Substitutions in a helical minibinder against FbiB

The starting design is a 94-residue helical minibinder that lays its second and third helices against the bifunctional F420 biosynthesis protein FbiB from Methanosarcinaceae. All structures and binding outcomes described here are computed predictions, not measurements.

Target sequence: MPSDLSSLPPSSPPPSAPSSSPPSSPSSPLMIFGLKSALIRPNDNIFDILCSSLSAAGLFFEDNDILVIAESALATSENRLVALNSISPGDEARRYAELTGLDAREVELILRESDVVYGSVRGVLLTLRDGILCPNAGIDNSNAPDGHVILYPENPSKSAQQIVTSVFKKFGKKVGVIVADSRTQPLRLGCTGVAIGAAGFDAVVDKRGEKDLFGKPLYITRIAVADILASAAEAVMGECGECIPFALIRHSFAAINPEAIGVATISADECMYLGCLKKE

Starting binder sequence: MSKDKKEVKELFEALDEIWSSGDSKSQRRLVNILLRLLAKRVGQKSSEYASSGSKEARDEYLAIQDILFALRKLRRSGAFSEEDAREILEKLAN

The two are predicted to dock like this:
């Protein structure tokens, strides 16, 4: 590559210098490893369990790894378990319980744990929590003892950041971390993985202004890196009965950024689904 | 701009009145109003941060999340304290 492009005449825009490592062969394969663990208990140290699971698989942290942690595993480790017999539902919770068919005590917890309630159908209150749409505020009883529910993790992105920091402190490796949950898409049957917390990498990459194959700028394209990787990790993490609460993603396209924290969201007014449905 | 500032001022005044009264029902209503206002703001700041990478947008996004966490914690406990309310007000004013 020429080392001094500043001397070139400005008679036409030169093409940008190619990157110092243009591809001459296929890039390394994307690898995704499901990591089995022992049963996670309240107040367990989630980072220690992650490390044990990685070691048991014969793996080590490497720079640019992305770690995916199941929402339910993080919530259990935070002791987010609540006994329903300890809950006295109020009038609003009783009204939503009639509309949804949910236990009024569970609805009381949903109201306490959400910022906004957008609406309800049978079995679901659609809520907003920390800018993220969460059916039932993420509250679930599928991995809880009878008469109990598990609340969402308190602050998934801060927990992800603590793991990023702990990996660097203990192993000297710069990684990204995703806290993943399952979501349906509007008018689609079935769930995919989505990120509800993220740290240590750029969760969204803005492609606007980049050129297409014909030299035209992209006007709207943003890549949801964290959600793509959360969905890919679901393929190896499976359902709760397999005890695979973690995944390691290696050779991903994610750009490590130690300062990055959070998942990228937009306001309801900017959402094509919620914004369009406000029309009369 | 001025619409958001007016709404924030109205919330500060209502918060001060509710704390003076000691009425827990009014305090819960105030917390719910603050949560609705901040829910719109967090989406705006998250989008600005994702688009620009601006440290200013990141810091404001994280500050709003801290306030949302504090408000949910306050609502969950049911024990409203003047100290907690003033801490939230100071974060909103900055």
């Amino acid at each position: 590559m020429p080392s001094d492009l500043s001397s070139l005449p400005p008679s036409s825009p030169p093409p940008s210098a190619p990157s110092s490592s243009p591809p001459s062969s296929p890039s390394s394969p994307l690898m995704i490893f499901g990591l089995k663990s022992a049963l996670i208990r309240p107040n367990d140290n989630i980072f220690d369990i992650l490390c044990s699971s990685l070691s048991a698989a014969g793996l080590f942290f490497e720079d640019n790894d992305i770690l995916v942690i199941a929402e339910s595993a993080l919530a259990t480790s935070e002791n987010r378990l609540v006994a329903l017999n300890s809950i006295s539902p109020g009038d609003e919770a009783r009204r939503y319980a009639e509309l949804t068919g949910l236990d009024a005590r569970e609805v009381e917890l949903i109201l306490r744990e959400s910022d906004v309630v957008y609406g309800s159908v049978r079995g679901v209150l659609l809520t907003l929590r920390d800018g993220i749409l969460c059916p039932n505020a993420g509250i679930d009883n599928s991995n809880a003892p009878d008469g109990h529910v598990i609340l969402y993790p308190e602050n998934p992105s801060k927990s992800a950041q603590q793991i990023v920091t702990s990996v660097f402190k203990k192993f000297g490796k710069k990684v990204g971390v995703i806290v993943a949950d399952s979501r349906t898409q509007p008018l689609r049957l079935g769930c995919t993985g989505v990120a509800i917390g993220a740290a240590g990498f750029d969760a969204v990459v803005d492609k606007r202004g980049e050129k297409d194959l014909f030299g035209k700028p992209l006007y709207i394209t943003r890549i949801a890196v964290a959600d793509i990787l959360a969905s890919a990790a679901e393929a190896v993490m499976g359902e709760c009965g397999e005890c695979i609460p973690f995944a390691l993603i290696r050779h991903s396209f994610a750009a490590i950024n130690p300062e990055a924290i959070g998942v990228a969201t937009i306001s309801a007014d900017e959402c094509m689904y919620l914004g369009c449905l406000k029309k009369e | 701009m001025s619409k958001d500032k007016k709404e924030v001022k109205e919330l500060f005044e209502a918060l001060d009145e509710i704390w003076s009264s000691g009425d827990s029902k009014s305090q819960r209503r105030l917390v719910n109003i603050l949560l609705r206002l901040l829910a719109k703001r967090v989406g705006q700041k998250s989008s600005e941060y994702a688009s620009s990478g601006s440290k200013e947008a990141r810091d404001e996004y994280l500050a709003i999340q801290d306030i949302l966490f504090a408000l949910r914690k306050l609502r969950r406990s049911g024990a409203f304290s003047e100290e907690d309310a003033r801490e939230i007000l100071e974060k909103l004013a900055n």

At one end of the interface, binder Ser46, Ser47, Arg58, Tyr61 and Leu62 meet the target loop running from Glu259 to Ser267. At the other, binder Arg72 pairs with target Asp115 and Asp130, Arg76 pairs with target Glu113 and Glu154, and Arg75 hydrogen-bonds to the backbone of target Leu111, Arg112 and Ser114. Each design is made from, and compared with, the best one so far, called the reference.

The first design changes Leu11 to Phe, Gln44 to Ala, Gly53 to Ser and Arg58 to Gln. It scores far below the start and cannot be placed reliably on the target. Arg58 forms a salt bridge with target Glu259 that a neutral glutamine cannot reproduce. That is one possible cost, although the other substitutions, at positions with little or no target contact, could disturb the binder itself.

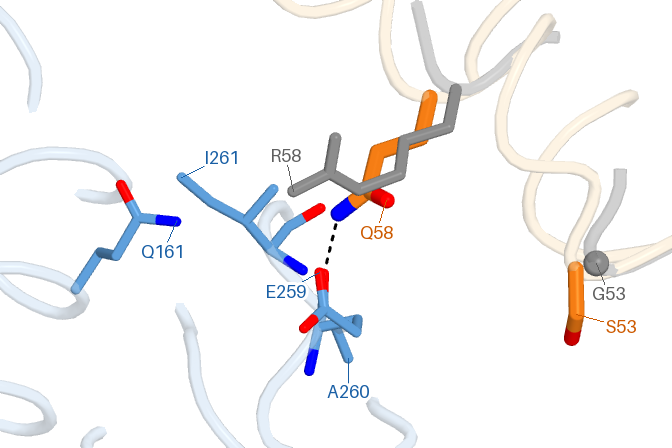
Arg58 to Gln and Gly53 to Ser near target Glu259 and Ile261, with old side chains gray, new ones orange and target residues blue. In every panel, a dashed line is a polar contact in that particular model; the text follows the consensus of the predictions, so the two can differ.

Changing Leu68 to Ile and Phe69 to Arg is predicted to strengthen binding. Position 68 only grazes the target with either side chain. Phe69 rests against target Glu154, whereas the arginine forms a salt bridge with target Asp130 and a hydrogen bond with Asn155. Binder Gln65 also gains a bond to the Asp130 backbone, while Tyr61 loses its packing against target Gly262. A cation suits this acidic patch, making Arg69 the likelier contributor, and both substitutions enter the reference.

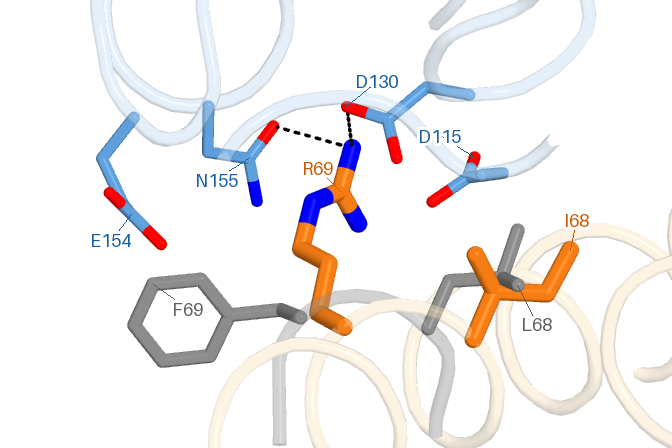
Phe69 to Arg and Leu68 to Ile, with target Asp115, Asp130, Glu154 and Asn155.

With Tyr49 to Val and Ile68 to Tyr, the design falls far below this new reference. No dependable pose emerges, so the explanation is tentative. Valine cannot supply the hydrogen bond from Tyr49 to the backbone of target Ile261, and a ring at position 68 may crowd target Asp115 and Asp130.

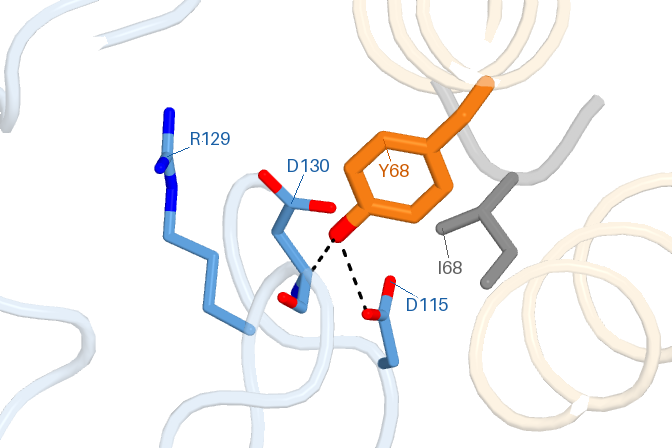
Ile68 to Tyr beside target Asp115, Arg129 and Asp130.

The combination of Tyr49 to Trp, Ile68 to His, Arg72 to Trp and Lys73 to Tyr is predicted to be strongly deleterious, and its placement is uncertain. Tryptophan cannot replace the salt bridges from Arg72 to target Asp115 and Asp130. Trading two positive charges on helix 3 for aromatic rings probably suits this surface poorly, though no single substitution can be blamed.

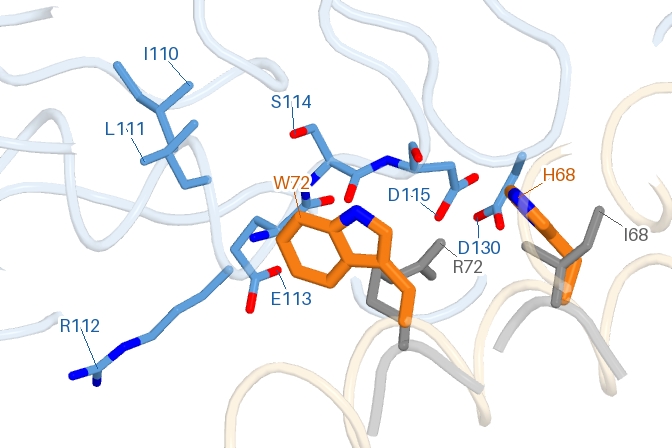
Arg72 to Trp and Ile68 to His, laid onto the earlier pose, near target Glu113, Asp115 and Asp130.

Changing Arg36 to Ser, Tyr49 to Phe and Arg76 to Met is predicted to weaken binding greatly. Each removes something. Serine only brushes target Val116, where the long arginine packs, and phenylalanine, lacking a hydroxyl, loses the bond to target Ile261. Methionine still lies against target Arg112 but gives up the salt bridges to Glu113 and Glu154. The penalty may be the sum of these losses.

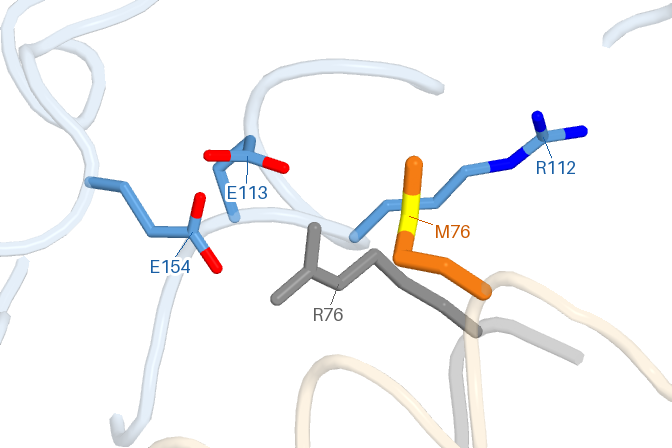
Arg76 to Met with target Arg112, Glu113 and Glu154.

Ser46 to Phe with Ile68 to Lys scores far below the reference and yields no trustworthy pose. The small Ser46, on helix 2, hydrogen-bonds to the backbone of target Val263 and Thr265. A phenyl ring offers no such bond and may not fit. Lysine might seem a good match for the target aspartates near position 68, but any benefit is invisible in this pairing.

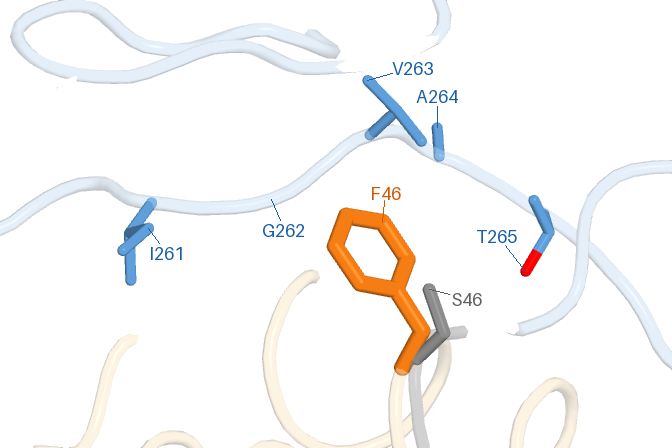
Ser46 to Phe against the target loop from Ile261 to Thr265.

Arg28 to Tyr, Val31 to Ala and Glu87 to Ala together score far above the reference, and all are carried forward. Their own contacts do not explain the gain: Tyr28 just grazes target Glu92, and neither alanine touches the target steadily. Elsewhere, binder Lys73 gains a salt bridge with target Glu154 and Arg69 settles against target Asp130, while Arg36 loses its packing on target Val116. Binder Arg76 loses both its bridge to target Glu113 and its unfavorable proximity to target Arg80. An indirect effect on how the helices sit is plausible.

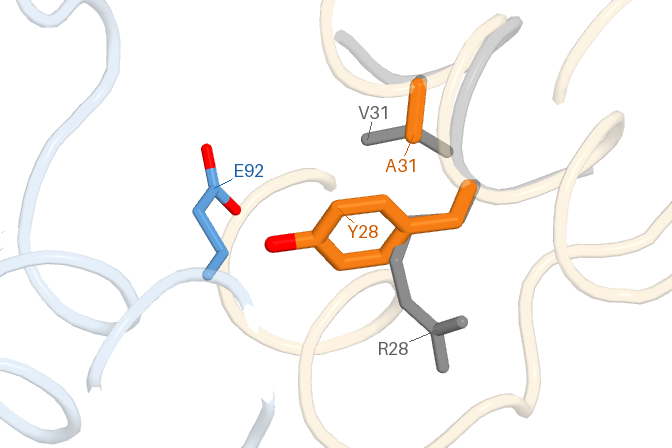
Arg28 to Tyr and Val31 to Ala, with target Glu92.

The next design carries Tyr49 to Trp, Ala50 to Tyr, Arg75 to Tyr and Arg76 to Lys, and is predicted to bind much more weakly. It does add contacts: Trp49 lies against target Ile261, Tyr50 against target Ala203, Val204 and Ala264, and Lys76 pairs with target Glu113. However, Tyr75 makes no steady contact, whereas Arg75 bonds to the backbone where a target helix ends. Arginine is well suited to the free carbonyls at such a site, and the new packing may not make up for its loss.

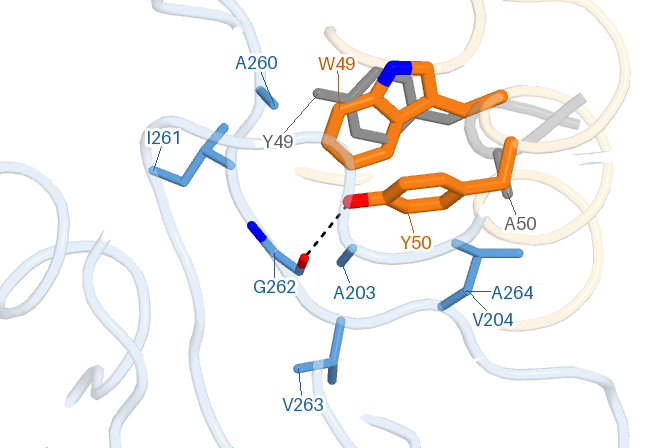
Ala50 to Tyr and Tyr49 to Trp near target Ala203, Val204, Ile261 and Ala264.

Leu35 to Ile, Ala39 to Pro, Ser47 to Ala and Leu62 to Phe are jointly predicted to be very deleterious, leaving the binding mode unresolved. Proline within helix 2 is an obvious suspect because it interrupts helical hydrogen bonding. Reshaping the leucines that rest on target Asp115 and Ile261 could also contribute.

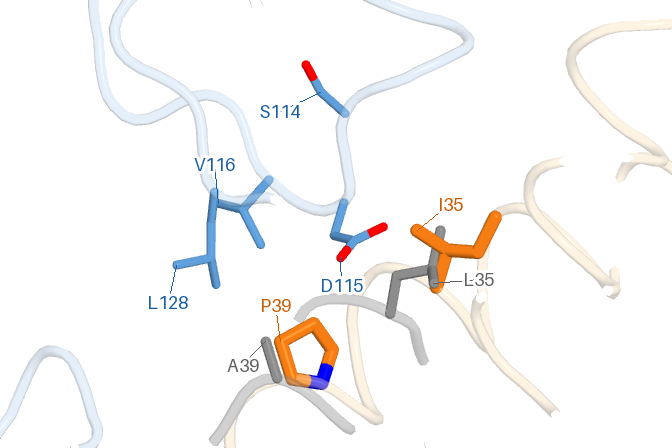
Ala39 to Pro and Leu35 to Ile beside target Asp115, Val116 and Leu128.

Ser20 to Gly with Ser81 to Thr is predicted to be neutral, and the reference stays. These positions, in helix 1 and a loop, have no steady target contact before or after. A salt bridge appears between binder Arg76 and target Glu108 without evident benefit.

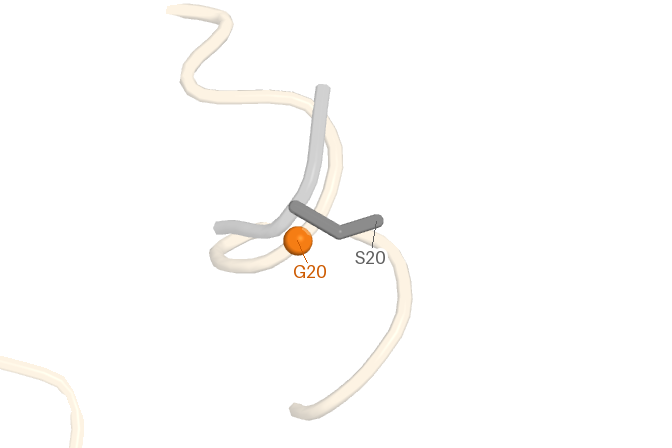
Ser20 to Gly, with no target residue close enough to draw.

Changing Ala39 to Gly, Gly43 to Gln, Ser77 to Asp and Ser81 to Thr is predicted to be beneficial, and this design becomes the reference. Gly43 hardly reaches the target, but glutamine hydrogen-bonds to the backbone of target Gly131 and Ile266 and also packs against Thr265 and Ser267. Bridging two target loops is the likeliest source of the gain, since the other new residues make little or no contact. Binder Ala50 now meets target Val204, while Ser46 and Tyr49 lose their bonds to target Val263 and Ile261, so those particular bonds appear dispensable.

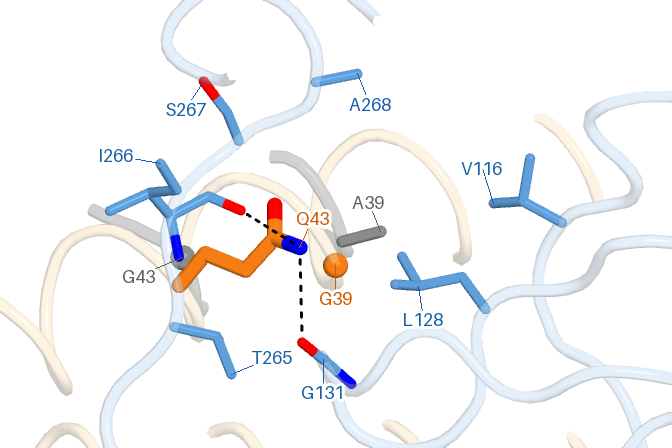
Gly43 to Gln and Ala39 to Gly, with target Leu128, Gly131, Thr265, Ile266 and Ser267.

A design with Ser46 to His and Tyr49 to Leu scores far below the reference. Histidine exchanges the serine's bond to the target Thr265 backbone for one to Ile261, and position 49 remains marginal. Binder Gln43 lets go of target Gly131 and bonds to Ser267 and Glu270, and binder Lys40 loses a salt bridge with target Asp269. The larger residue at 46 may be displacing the bridge between the loops.

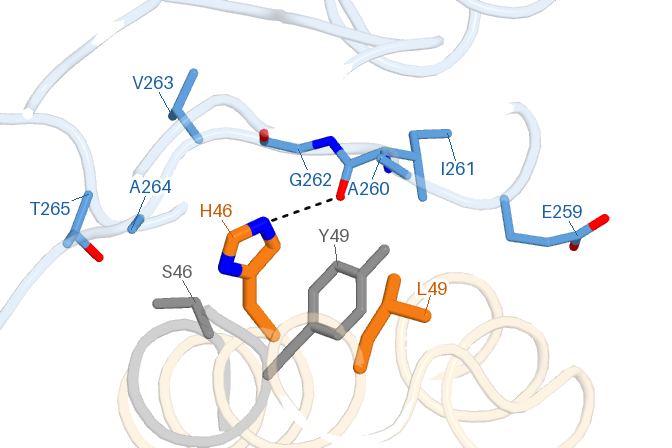
Ser46 to His and Tyr49 to Leu along target Glu259 to Thr265.

Asn32 to Tyr, Gln43 to Lys, Tyr61 to Gly and Arg75 to Val are together predicted to weaken binding sharply. With no reliable pose, only the old contacts offer clues. Lysine lacks the amide of Gln43, and valine cannot make the hydrogen bonds of Arg75. Glycine removes the Tyr61 side chain, which in this reference lies on target Gly262 and bonds to the Val263 backbone, and it may also loosen helix 3.

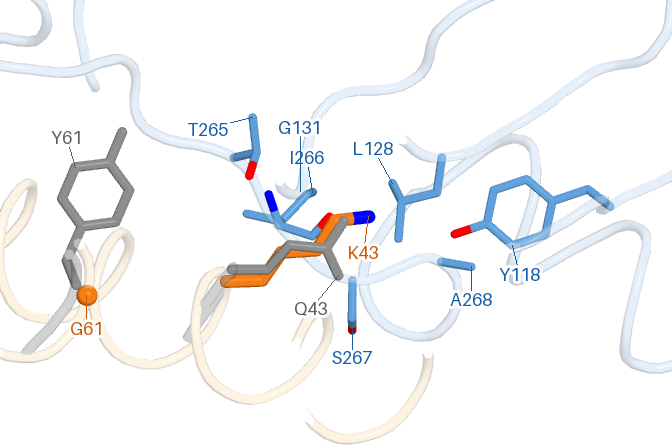
Gln43 to Lys and Tyr61 to Gly, laid onto the earlier pose, with target Gly131, Thr265, Ile266 and Ser267.

Ser47 to Gln plus Ser51 to Tyr scores about level with the reference and is not kept. Gln47 retains the bond to the target Thr265 backbone and adds one to Glu270. Tyr51 trades a hydrogen bond with target Arg208 for one with Arg222, packing against both and Asp206. These gains may be offset by binder Lys40 and Ala50 parting from target Asp269 and Val204.

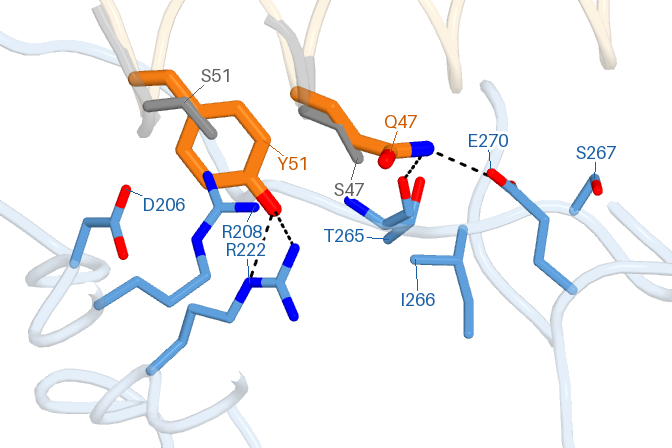
Ser51 to Tyr and Ser47 to Gln near target Asp206, Arg208, Arg222, Thr265 and Glu270.

With Leu35 to Asn, Ser46 to Leu and Arg76 to Tyr, predicted binding is much weaker. The binder shifts, with Asn35 bonding to the target Asp115 backbone and Tyr76 contacting target Leu109, Arg112 and Glu113. Leu46 loses the bond to target Thr265, and Gln43 again leaves target Gly131. The resemblance to the His46 design suggests that position 46 has little room to spare.

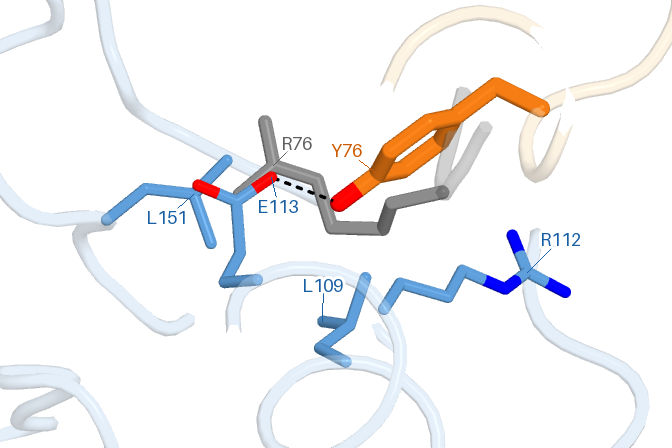
Arg76 to Tyr, with the old binder laid onto the new pose, near target Leu109, Arg112 and Glu113.

Arg36 to Val, Tyr61 to Glu and Gln65 to His put the design far below the reference, with no convincing placement. Valine probably cannot reach target Val116, which Arg36 again touches in the reference, and histidine may miss the bond from Gln65 to the target Asp130 backbone. Glutamate puts a charge where a flat ring covers target Gly262.

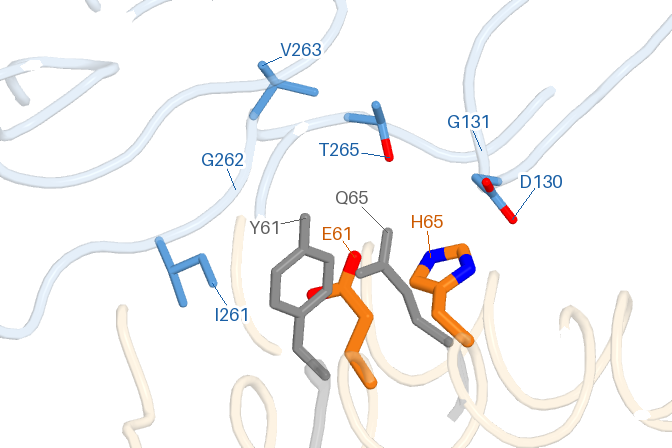
Tyr61 to Glu and Gln65 to His, with target Asp130, Gly262 and Val263.

Pairing Tyr61 to Met with Arg75 to Trp is predicted to be highly deleterious, and the pose is undetermined. Both replacements are large, but methionine lacks the hydroxyl and tryptophan lacks arginine's charge and multiple donors. The binder probably loses its hold on the target backbone at both ends of the interface.

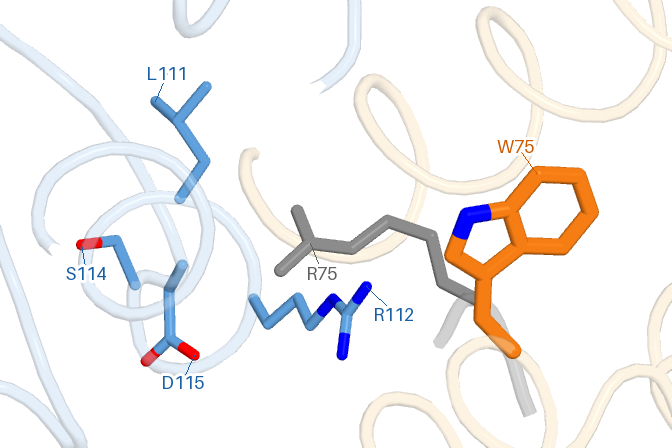
Arg75 to Trp beside target Leu111, Arg112, Ser114 and Asp115.

The best design overall is the one that introduces Gln43. It scores far above the start, has a confidently predicted interface, and carries Tyr28, Ala31, Gly39, Gln43, Ile68, Arg69, Asp77, Thr81 and Ala87.

Final binder sequence: MSKDKKEVKELFEALDEIWSSGDSKSQYRLANILLRLLGKRVQQKSSEYASSGSKEARDEYLAIQDIIRALRKLRRDGAFTEEDARAILEKLAN

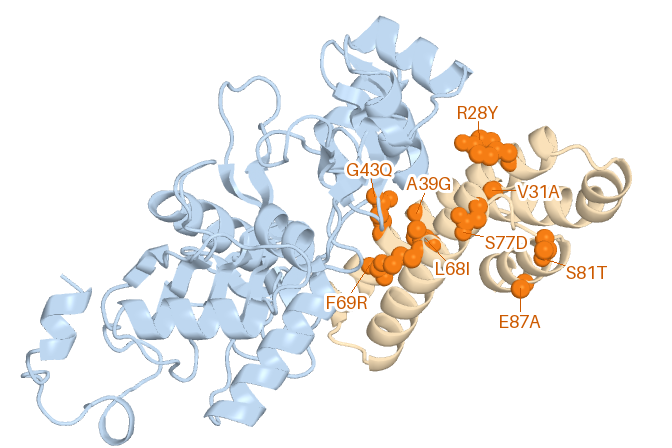
The final complex, with the target pale blue, the binder pale orange and side chains that differ from the start as orange spheres.

The predictions favor a binder that matches the target's acidic patch and hydrogen-bonds to its exposed backbone. On helix 3, that means arginines at 69 and 72 for target Asp130 and Asp115, arginine at 75 for the backbone around target Arg112, and tyrosine at 61 over target Gly262. On helix 2, they favor glutamine at 43 to span target Gly131 and Ile266, and a small, polar serine at 46, while positions 47 and 51 tolerate larger hydrogen-bonding residues. Tyr28, Ala31 and Ala87 are favored as a group, for reasons the contacts leave unclear.

The predictions disfavor designs with bulk at 46, proline within helix 2, or replacements for Tyr49, Tyr61, Arg72, Arg75 or Arg76, although none of these changes is tested alone. Added aromatic packing does not rescue the designs that give up the backbone bonds of Ser46 or Arg75.